The starting design is a 64-residue helical minibinder that lies across several strands and loops of its target, a thioesterase domain-containing protein from Actinomycetes. The structures and binding effects described here, however plausible, are computed predictions and not measurements.

The target sequence, possibly one domain of the protein: MTVVDNPAGDDFIARWNDFYEGLDDIAVTLELYPISGTSEEVVVGMPLRPAIAQPAGMFSAPSMFGLADVAGTWLAMLNTPEGVFPLAVQSSLNVVSNTKEGHAIATATLVRAGRTLIVTDTKVCDELGKLLTNVVTTYVVPAR

The starting binder: RRLTKDERAVEILKRVLLAHPGGKVPLSSKAREFIEKLGLDPDNVTAAEFERAGEEYLERKRRQ

Modelled complex:
């Protein structure tokens, strides 16, 4: 079972498990796992695997972007009405370091959460907080 | 409430341990060293053991 244990009854982890159950999605392909999530912050992890590594054995830039995109999108979803899905329209990615082992951890926080626009800042770090990649994404919130 | 850097690192590593109890992907050498610094065996540590030791570590850090 790929379901993450949720002994504390954390609402975000339950929603994550329900959302991906039985889906073919990039989050499943990357083996992303939920760490925590509120309307102010989402934290998601990704293990390094050969399938997502670049030729030198470090995280590929596409994999780190996928991790950050999923974390930011969850944060945007937690800031939009139920039944409305925020649409990413712009991202910038800066790879500033990397690693050959362990996990990458994305922490998404809000730059702005307006009625029609949400902007997230997602920092991808190693297990102890060293910055690897930073992604800033703008979402459009469709009218209902 | 905003977590400090050390509090975030302890919480994140605890969650990594919870998410991967079977050890599918080995922890980084830095994460293993941190677990050893807390007096734990990185090849045989539970999330609960790590959380307890991590809380003690954070308390000592605050006194420095």
């Amino acid at each position: 079972m790929t379901v993450v244990d949720n002994p504390a009854g954390d609402d975000f982890i339950a929603r994550w498990n329900d959302f991906y159950e039985g889906l073919d999605d990039i989050a499943v392909t990357l083996e992303l796992y939920p760490i925590s999530g509120t309307s102010e912050e989402v934290v998601v992890g990704m293990p390094l695997r050969p399938a997502i590594a670049q030729p030198a054995g470090m995280f590929s830039a596409p994999s780190m972007f996928g991790l950050a995109d999923v974390a930011g999108t969850w944060l945007a979803m937690l800031n939009t009405p139920e039944g409305v899905f925020p649409l990413a329209v712009q991202s910038s990615l800066n790879v500033v370091s990397n690693t050959k082992e362990g996990h990458a951890i994305a922490t998404a926080t809000l730059v702005r959460a307006g009625r029609t626009l949400i902007v997230t800042d997602t920092k991808v770090c190693d297990e102890l907080g060293k910055l690897l990649t930073n992604v800033v994404t703008t979402y459009v919130v469709p009218a209902r | 409430r905003r977590l400090t850097k050390d509090e975030r690192a302890v919480e994140i590593l605890k969650r990594v341990l919870l998410a991967h109890p079977g050890g599918k992907v080995p922890l980084s050498s830095k994460a293993r060293e941190f677990i050893e610094k807390l007096g734990l065996d990185p090849d045989n540590v539970t999330a609960a053991e790590f959380e307890r030791a991590g809380e003690e570590y954070l308390e000592r850090k605050r006194r420095q």

The binder's first helix faces the strands, with I12 against target I105, R15 against target I35, and V16 against target Y33 and H103. Farther along, binder S28 and S29 hydrogen-bond to the target loop residues E127 and E101, respectively. From the second helix, A31 rests on target E127 and F34 on target L128. Each round mutates the parent, the best design so far.

Round 1 makes K30->S in the second helix, and predicted affinity is essentially unchanged. The lysine sits near target K130, another positive charge, whereas serine only grazes target E101 and L128. Removing the apparent repulsion brings no clear benefit, and the parent stays.

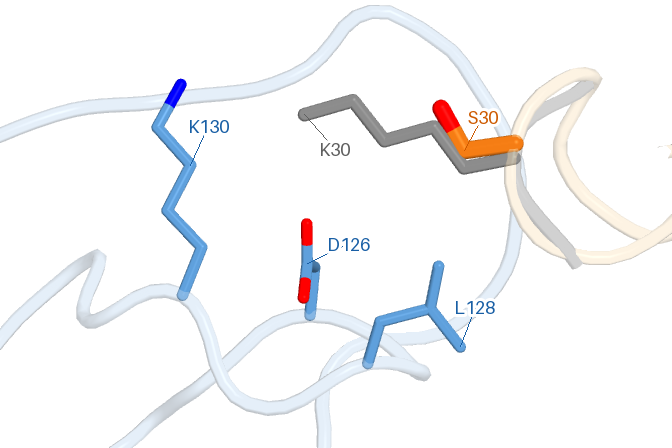
K30->S is shown with the old side chain in gray, the new one in orange, and target D126, L128 and K130 in blue. Throughout, dashed lines are the polar contacts of just the one model drawn; the discussion ignores those that don't recur across predictions.

Round 2 combines the loop mutations V25->Q and P26->Y, and the design is level with the parent by the score. Position 25 trades packing on target P47 for a backbone hydrogen bond to target H103. Tyrosine lies against target P47, R49 and H103, where proline only skims target G102. The broader contact yields no net gain, so neither mutation is kept.

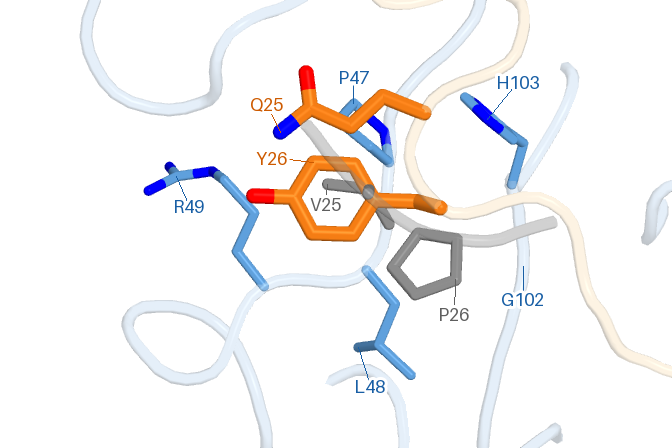
V25->Q and P26->Y are shown with target P47, L48, R49, G102 and H103.

Round 3 makes A19->G at the end of the first helix, and the design is more likely to bind, by the model. Alanine presses on target Y33, while glycine hardly meets it. Elsewhere, binder I12 reaches target G129, L13 gains a backbone-to-backbone hydrogen bond with target E127, and R15 forms a salt bridge with target E41. Losing the methyl group may let the whole helix settle better. This design becomes the parent.

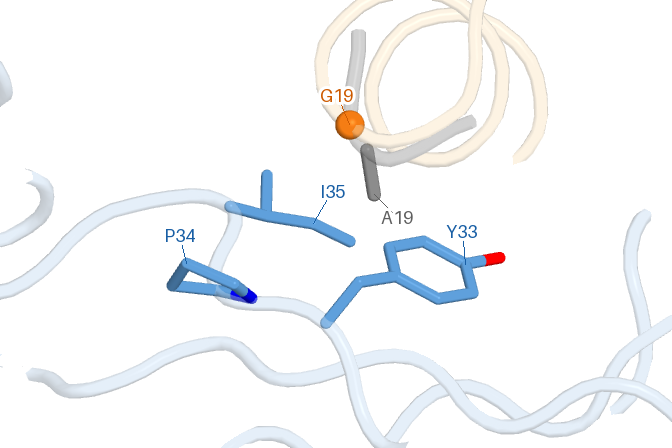
A19->G is shown near target Y33, P34 and I35, with the old binder laid onto the new pose.

With L18->F in round 4, predicted affinity is far lower. The first-helix leucine brushes target I35, but phenylalanine finds no steady partner. The new contacts of binder I12 and L13 disappear, as does a hydrogen bond from R15 to target T107. The bulky ring may shift the helix indirectly, and it is discarded.

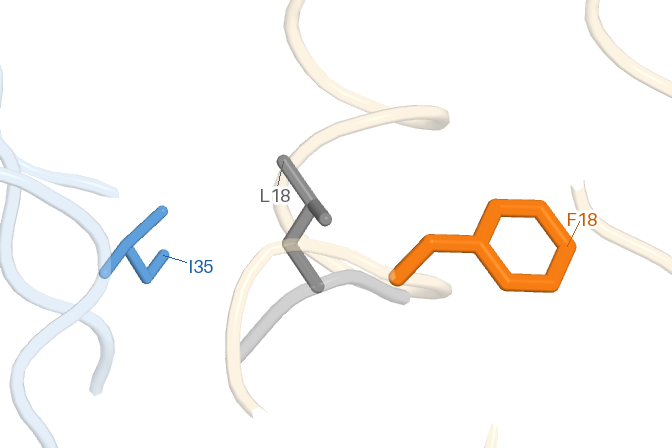
L18->F is shown beside target I35.

Round 5 tries G19->H, which is inferior by the score. Histidine restores packing on target Y33 but undoes the gains that glycine brought at binder I12, L13 and R15. A side chain here seems to cost more along the helix than it earns locally, so glycine stays.

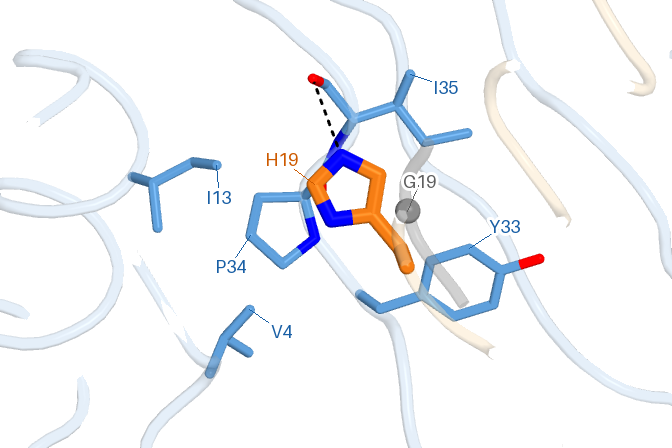
G19->H is shown with target V4, I13, Y33, P34 and I35.

In round 6, H20->Y leaves the design about as likely to bind, by the model. Either ring at this loop position lies on target Y33 and H103. Tyrosine also reaches target P47, while binder V16 loses touch with target E127. These effects may cancel, and the parent is retained.

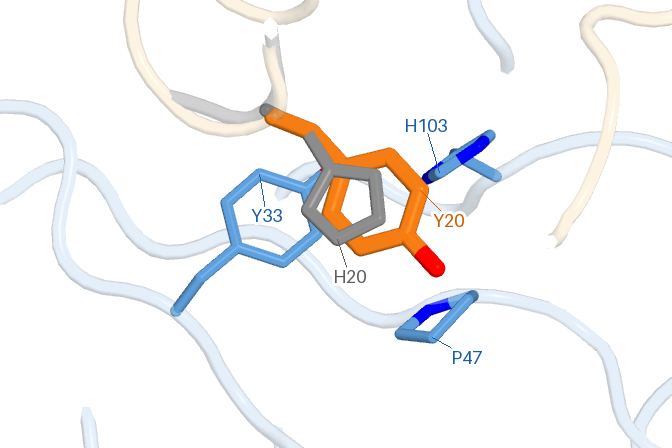
H20->Y is shown with target Y33, P47 and H103.

Round 7 makes I12->L in the first helix, and predicted affinity is lower. Leucine keeps the packing on target I105 and G129 but meets target C125 in place of E127. Since the two side chains are the same size, the different branching probably suits this target loop less well. The mutation is dropped.

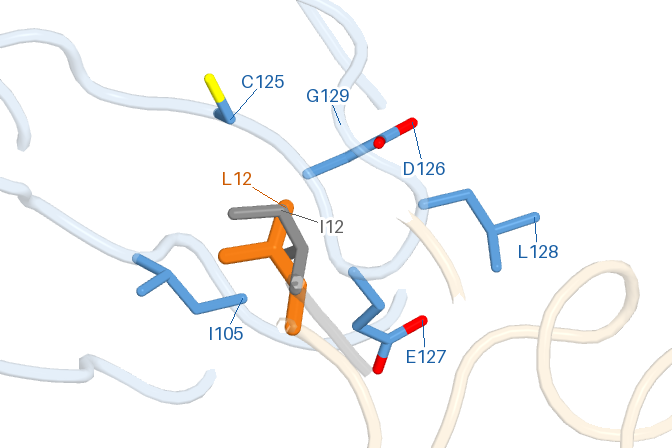
I12->L is shown with target I105 and C125 through G129.

Round 8 pairs L13->W with H20->V, and the result is far inferior by the score. In the parent, the L13 backbone bonds to target E127, and H20 leans on target Y33 and H103. The variant cannot be placed reliably, so there are no new contacts to explain the loss or assign it to either mutation. Both are discarded.

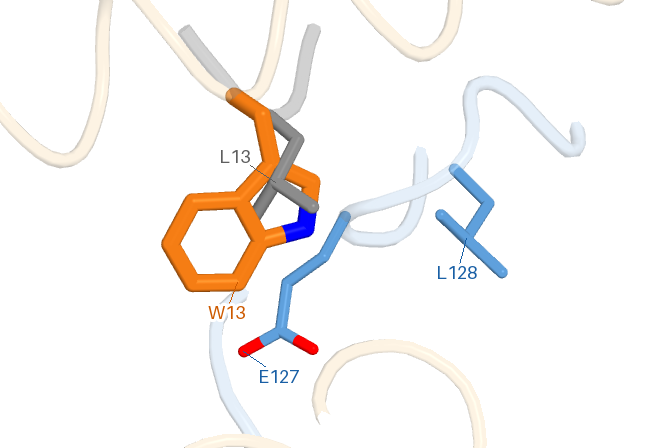
L13->W is shown with target E127 and L128.

After R15->I in round 9, the design is far less likely to bind, by the model. Arginine stretches across target I35 and V43 and makes polar bonds to target E41 and T107. Isoleucine retains only the I35 contact, and binder I12, L13 and F34 lose contacts too. A short, branched hydrocarbon apparently cannot replace a long chain with a polar tip, and the parent stands.

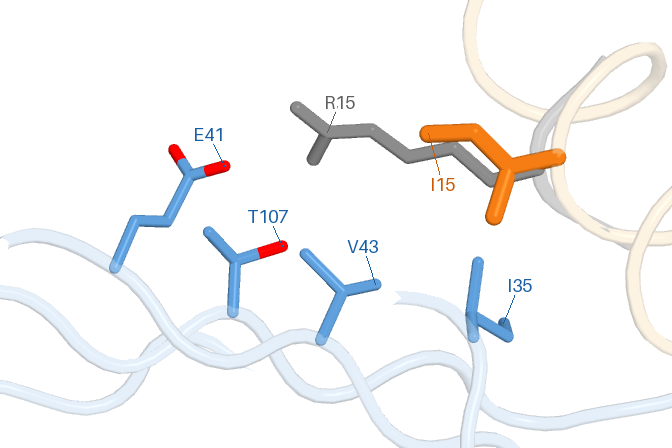
R15->I is shown with target I35, E41, V43 and T107.

Round 10 makes I12->S, and predicted affinity is higher. Isoleucine packs against target I105, E127 and G129. Serine instead hydrogen-bonds to the backbone of target D126, E127 and G129 and rests on target L128. Binder A9 also gains a backbone bond with that leucine, while the binder's loop contacts rearrange. The target loop seems to offer exposed backbone groups that a small hydroxyl can satisfy and neither isoleucine nor leucine can. Serine is carried forward.

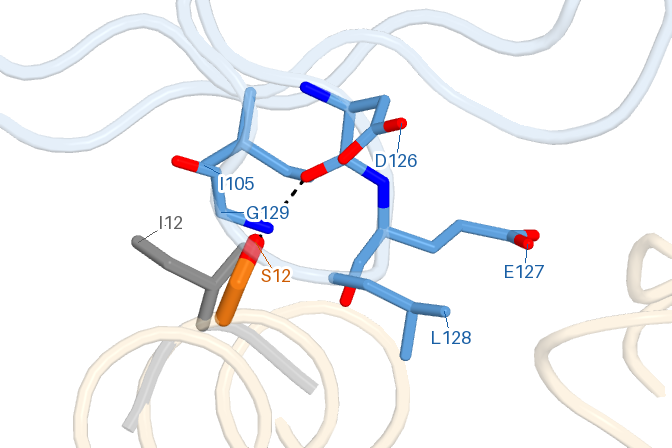
I12->S is shown with target I105 and D126 through G129.

Round 11 brings R15->K together with P26->D, and the pair is superior by the score. Like arginine, lysine lies over target I35, V43 and I105 and bonds to target T107, but it lacks the salt bridge to target E41. Position 26 keeps the backbone bond to target H103 that it gained in round 10. The contacts do not explain the improvement, and neither mutation can be credited alone. Both enter the parent.

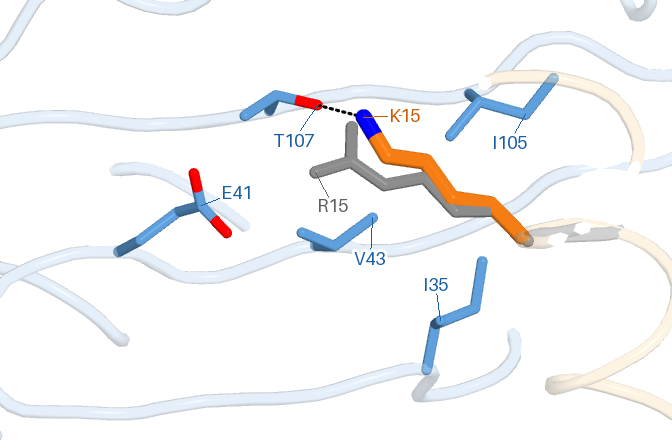
R15->K is shown with target I35, E41, V43, I105 and T107.

E51->S, in round 12, leaves predicted affinity about where it was. Neither residue at this third-helix position makes steady contact with the target, which fits the neutral result. Glutamate remains.

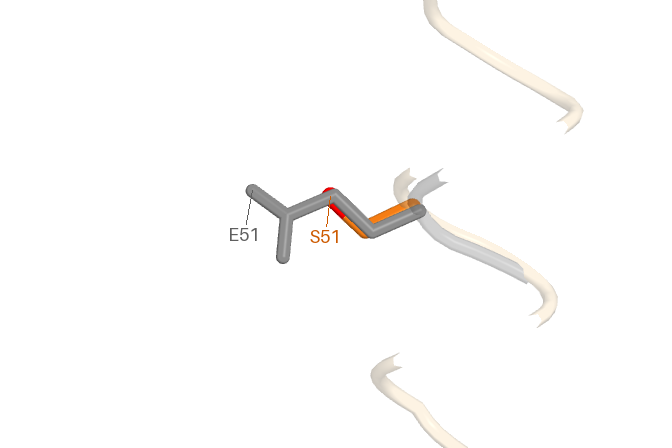
E51->S is shown with no target residue close enough to be drawn.

Round 13 tests A31->G in the second helix, and the design is comparable by the score. Alanine's packing on target E127 dwindles to a light touch, while binder S12 and L13 gain packing on the same target loop, perhaps in compensation. The parent is unchanged.

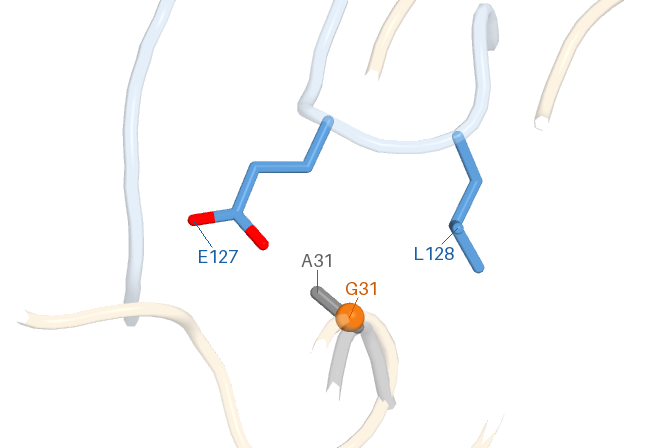
A31->G is shown with target E127 and L128.

Round 14 joins K15->V to D26->H, and predicted affinity is far lower. Histidine preserves the backbone bond to target H103, but of lysine's partners valine keeps only target I35. Binder S12 loses its bonds to target D126 and E127, and F34 leaves target L128. The resemblance to round 9 points toward position 15, although the mutations are not tested separately. Neither is kept.

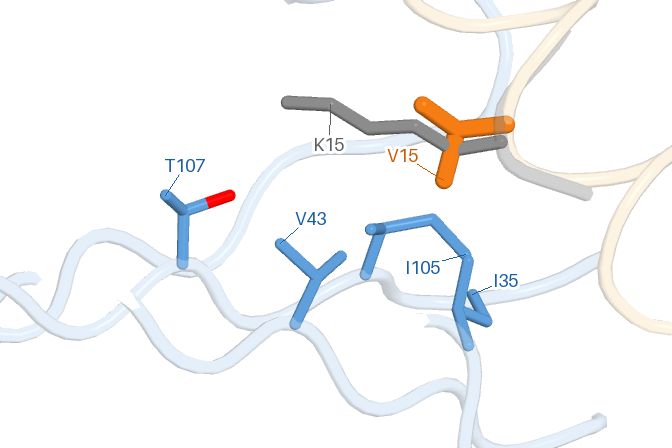
K15->V is shown with target I35, V43, I105 and T107.

In round 15, G19->R makes the design less likely to bind, by the model. Where glycine scarcely touches, arginine lies against target I13, Y33 and I35 and bonds to the backbone of target P34 and I35. However, binder K15 loses target I105 and T107, and D26 loses its bond to target H103. Again, local gains here appear to come at the expense of other positions, and glycine stays.

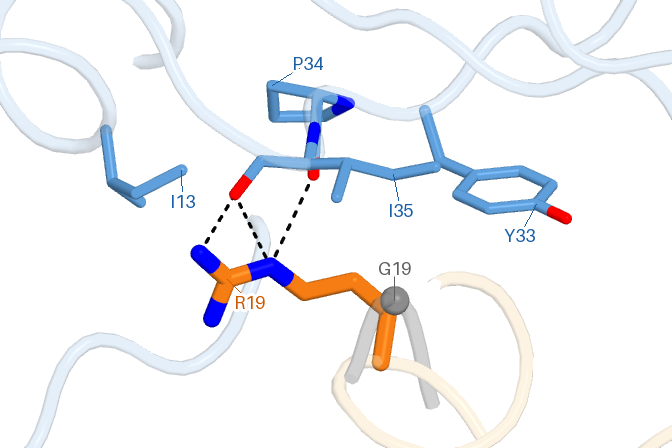
G19->R is shown with target I13, Y33, P34 and I35.

Round 16 introduces A31->K, which is far inferior by the score. Alanine sits against target E127, so a positive charge might seem attractive, yet the lysine variant has no dependable placement on the target. Given that glycine is tolerated, lack of room is a plausible cause, though no contacts confirm it. Alanine is retained.

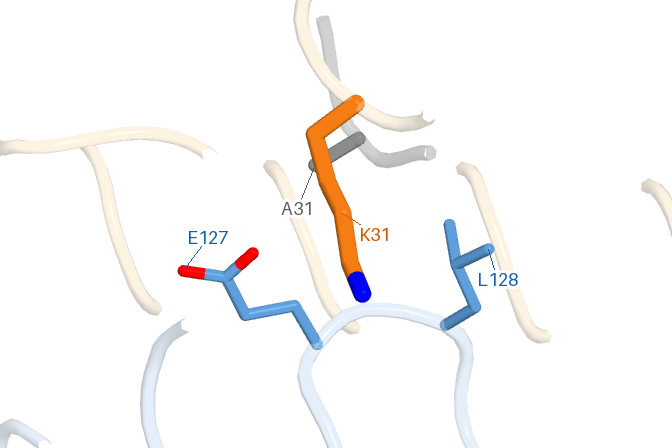
A31->K is shown with target E127 and L128.

With S29->Q in round 17, predicted affinity is much the same. At the start of the second helix, glutamine keeps the backbone hydrogen bond to target E101 but loses serine's side-chain bond, which therefore seems dispensable. The mutation is not adopted.

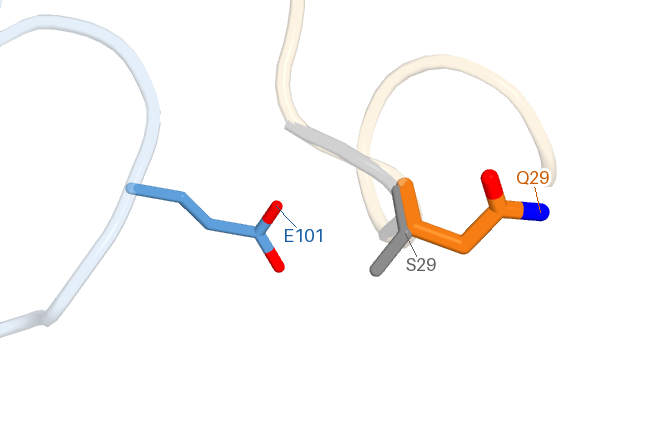
S29->Q is shown with target E101.

The best design is the one from round 11, which carries I12->S, R15->K, A19->G and P26->D. Its predicted affinity is far higher than that of the starting design, and its interface is modelled with confidence.

Its sequence: RRLTKDERAVESLKKVLLGHPGGKVDLSSKAREFIEKLGLDPDNVTAAEFERAGEEYLERKRRQ

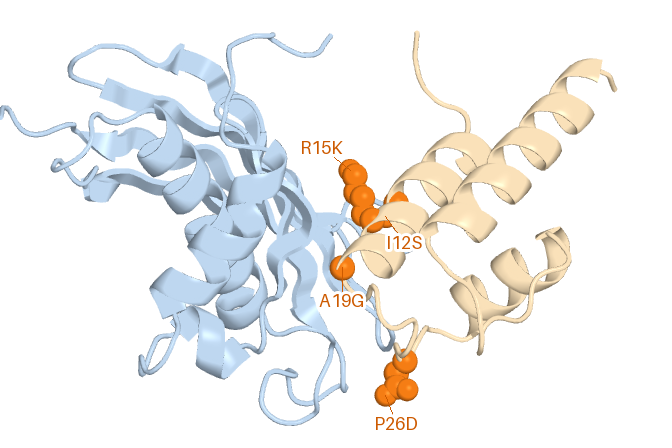
The whole final complex is shown with the target in pale blue, the binder in pale orange, and the side chains that differ from the start as orange spheres.

The predictions favor a binder whose first helix sits close against the target's strands and its D126 to G129 loop. Binder position 12 does best with a small hydroxyl side chain that bonds to that loop's backbone, supported by backbone bonds from A9 and L13. Position 15 calls for a long chain with a polar, positive tip, lysine or arginine, that crosses target I35, V43 and I105 and reaches T107. Position 19 does best as glycine, and position 31 as a small residue. Around these, binder V16 and a ring at position 20 cover target H103 and Y33, F34 covers target L128, and D26, S28 and S29 bond to target H103, E127 and E101, respectively.

The predictions disfavor large aliphatic residues at binder position 12, short branched ones at 15, phenylalanine at 18, added bulk at 19, lysine at 31, and the pairing of tryptophan at 13 with valine at 20. Extra contacts from a single side chain bring no expected benefit when the rest of the interface loses its fit.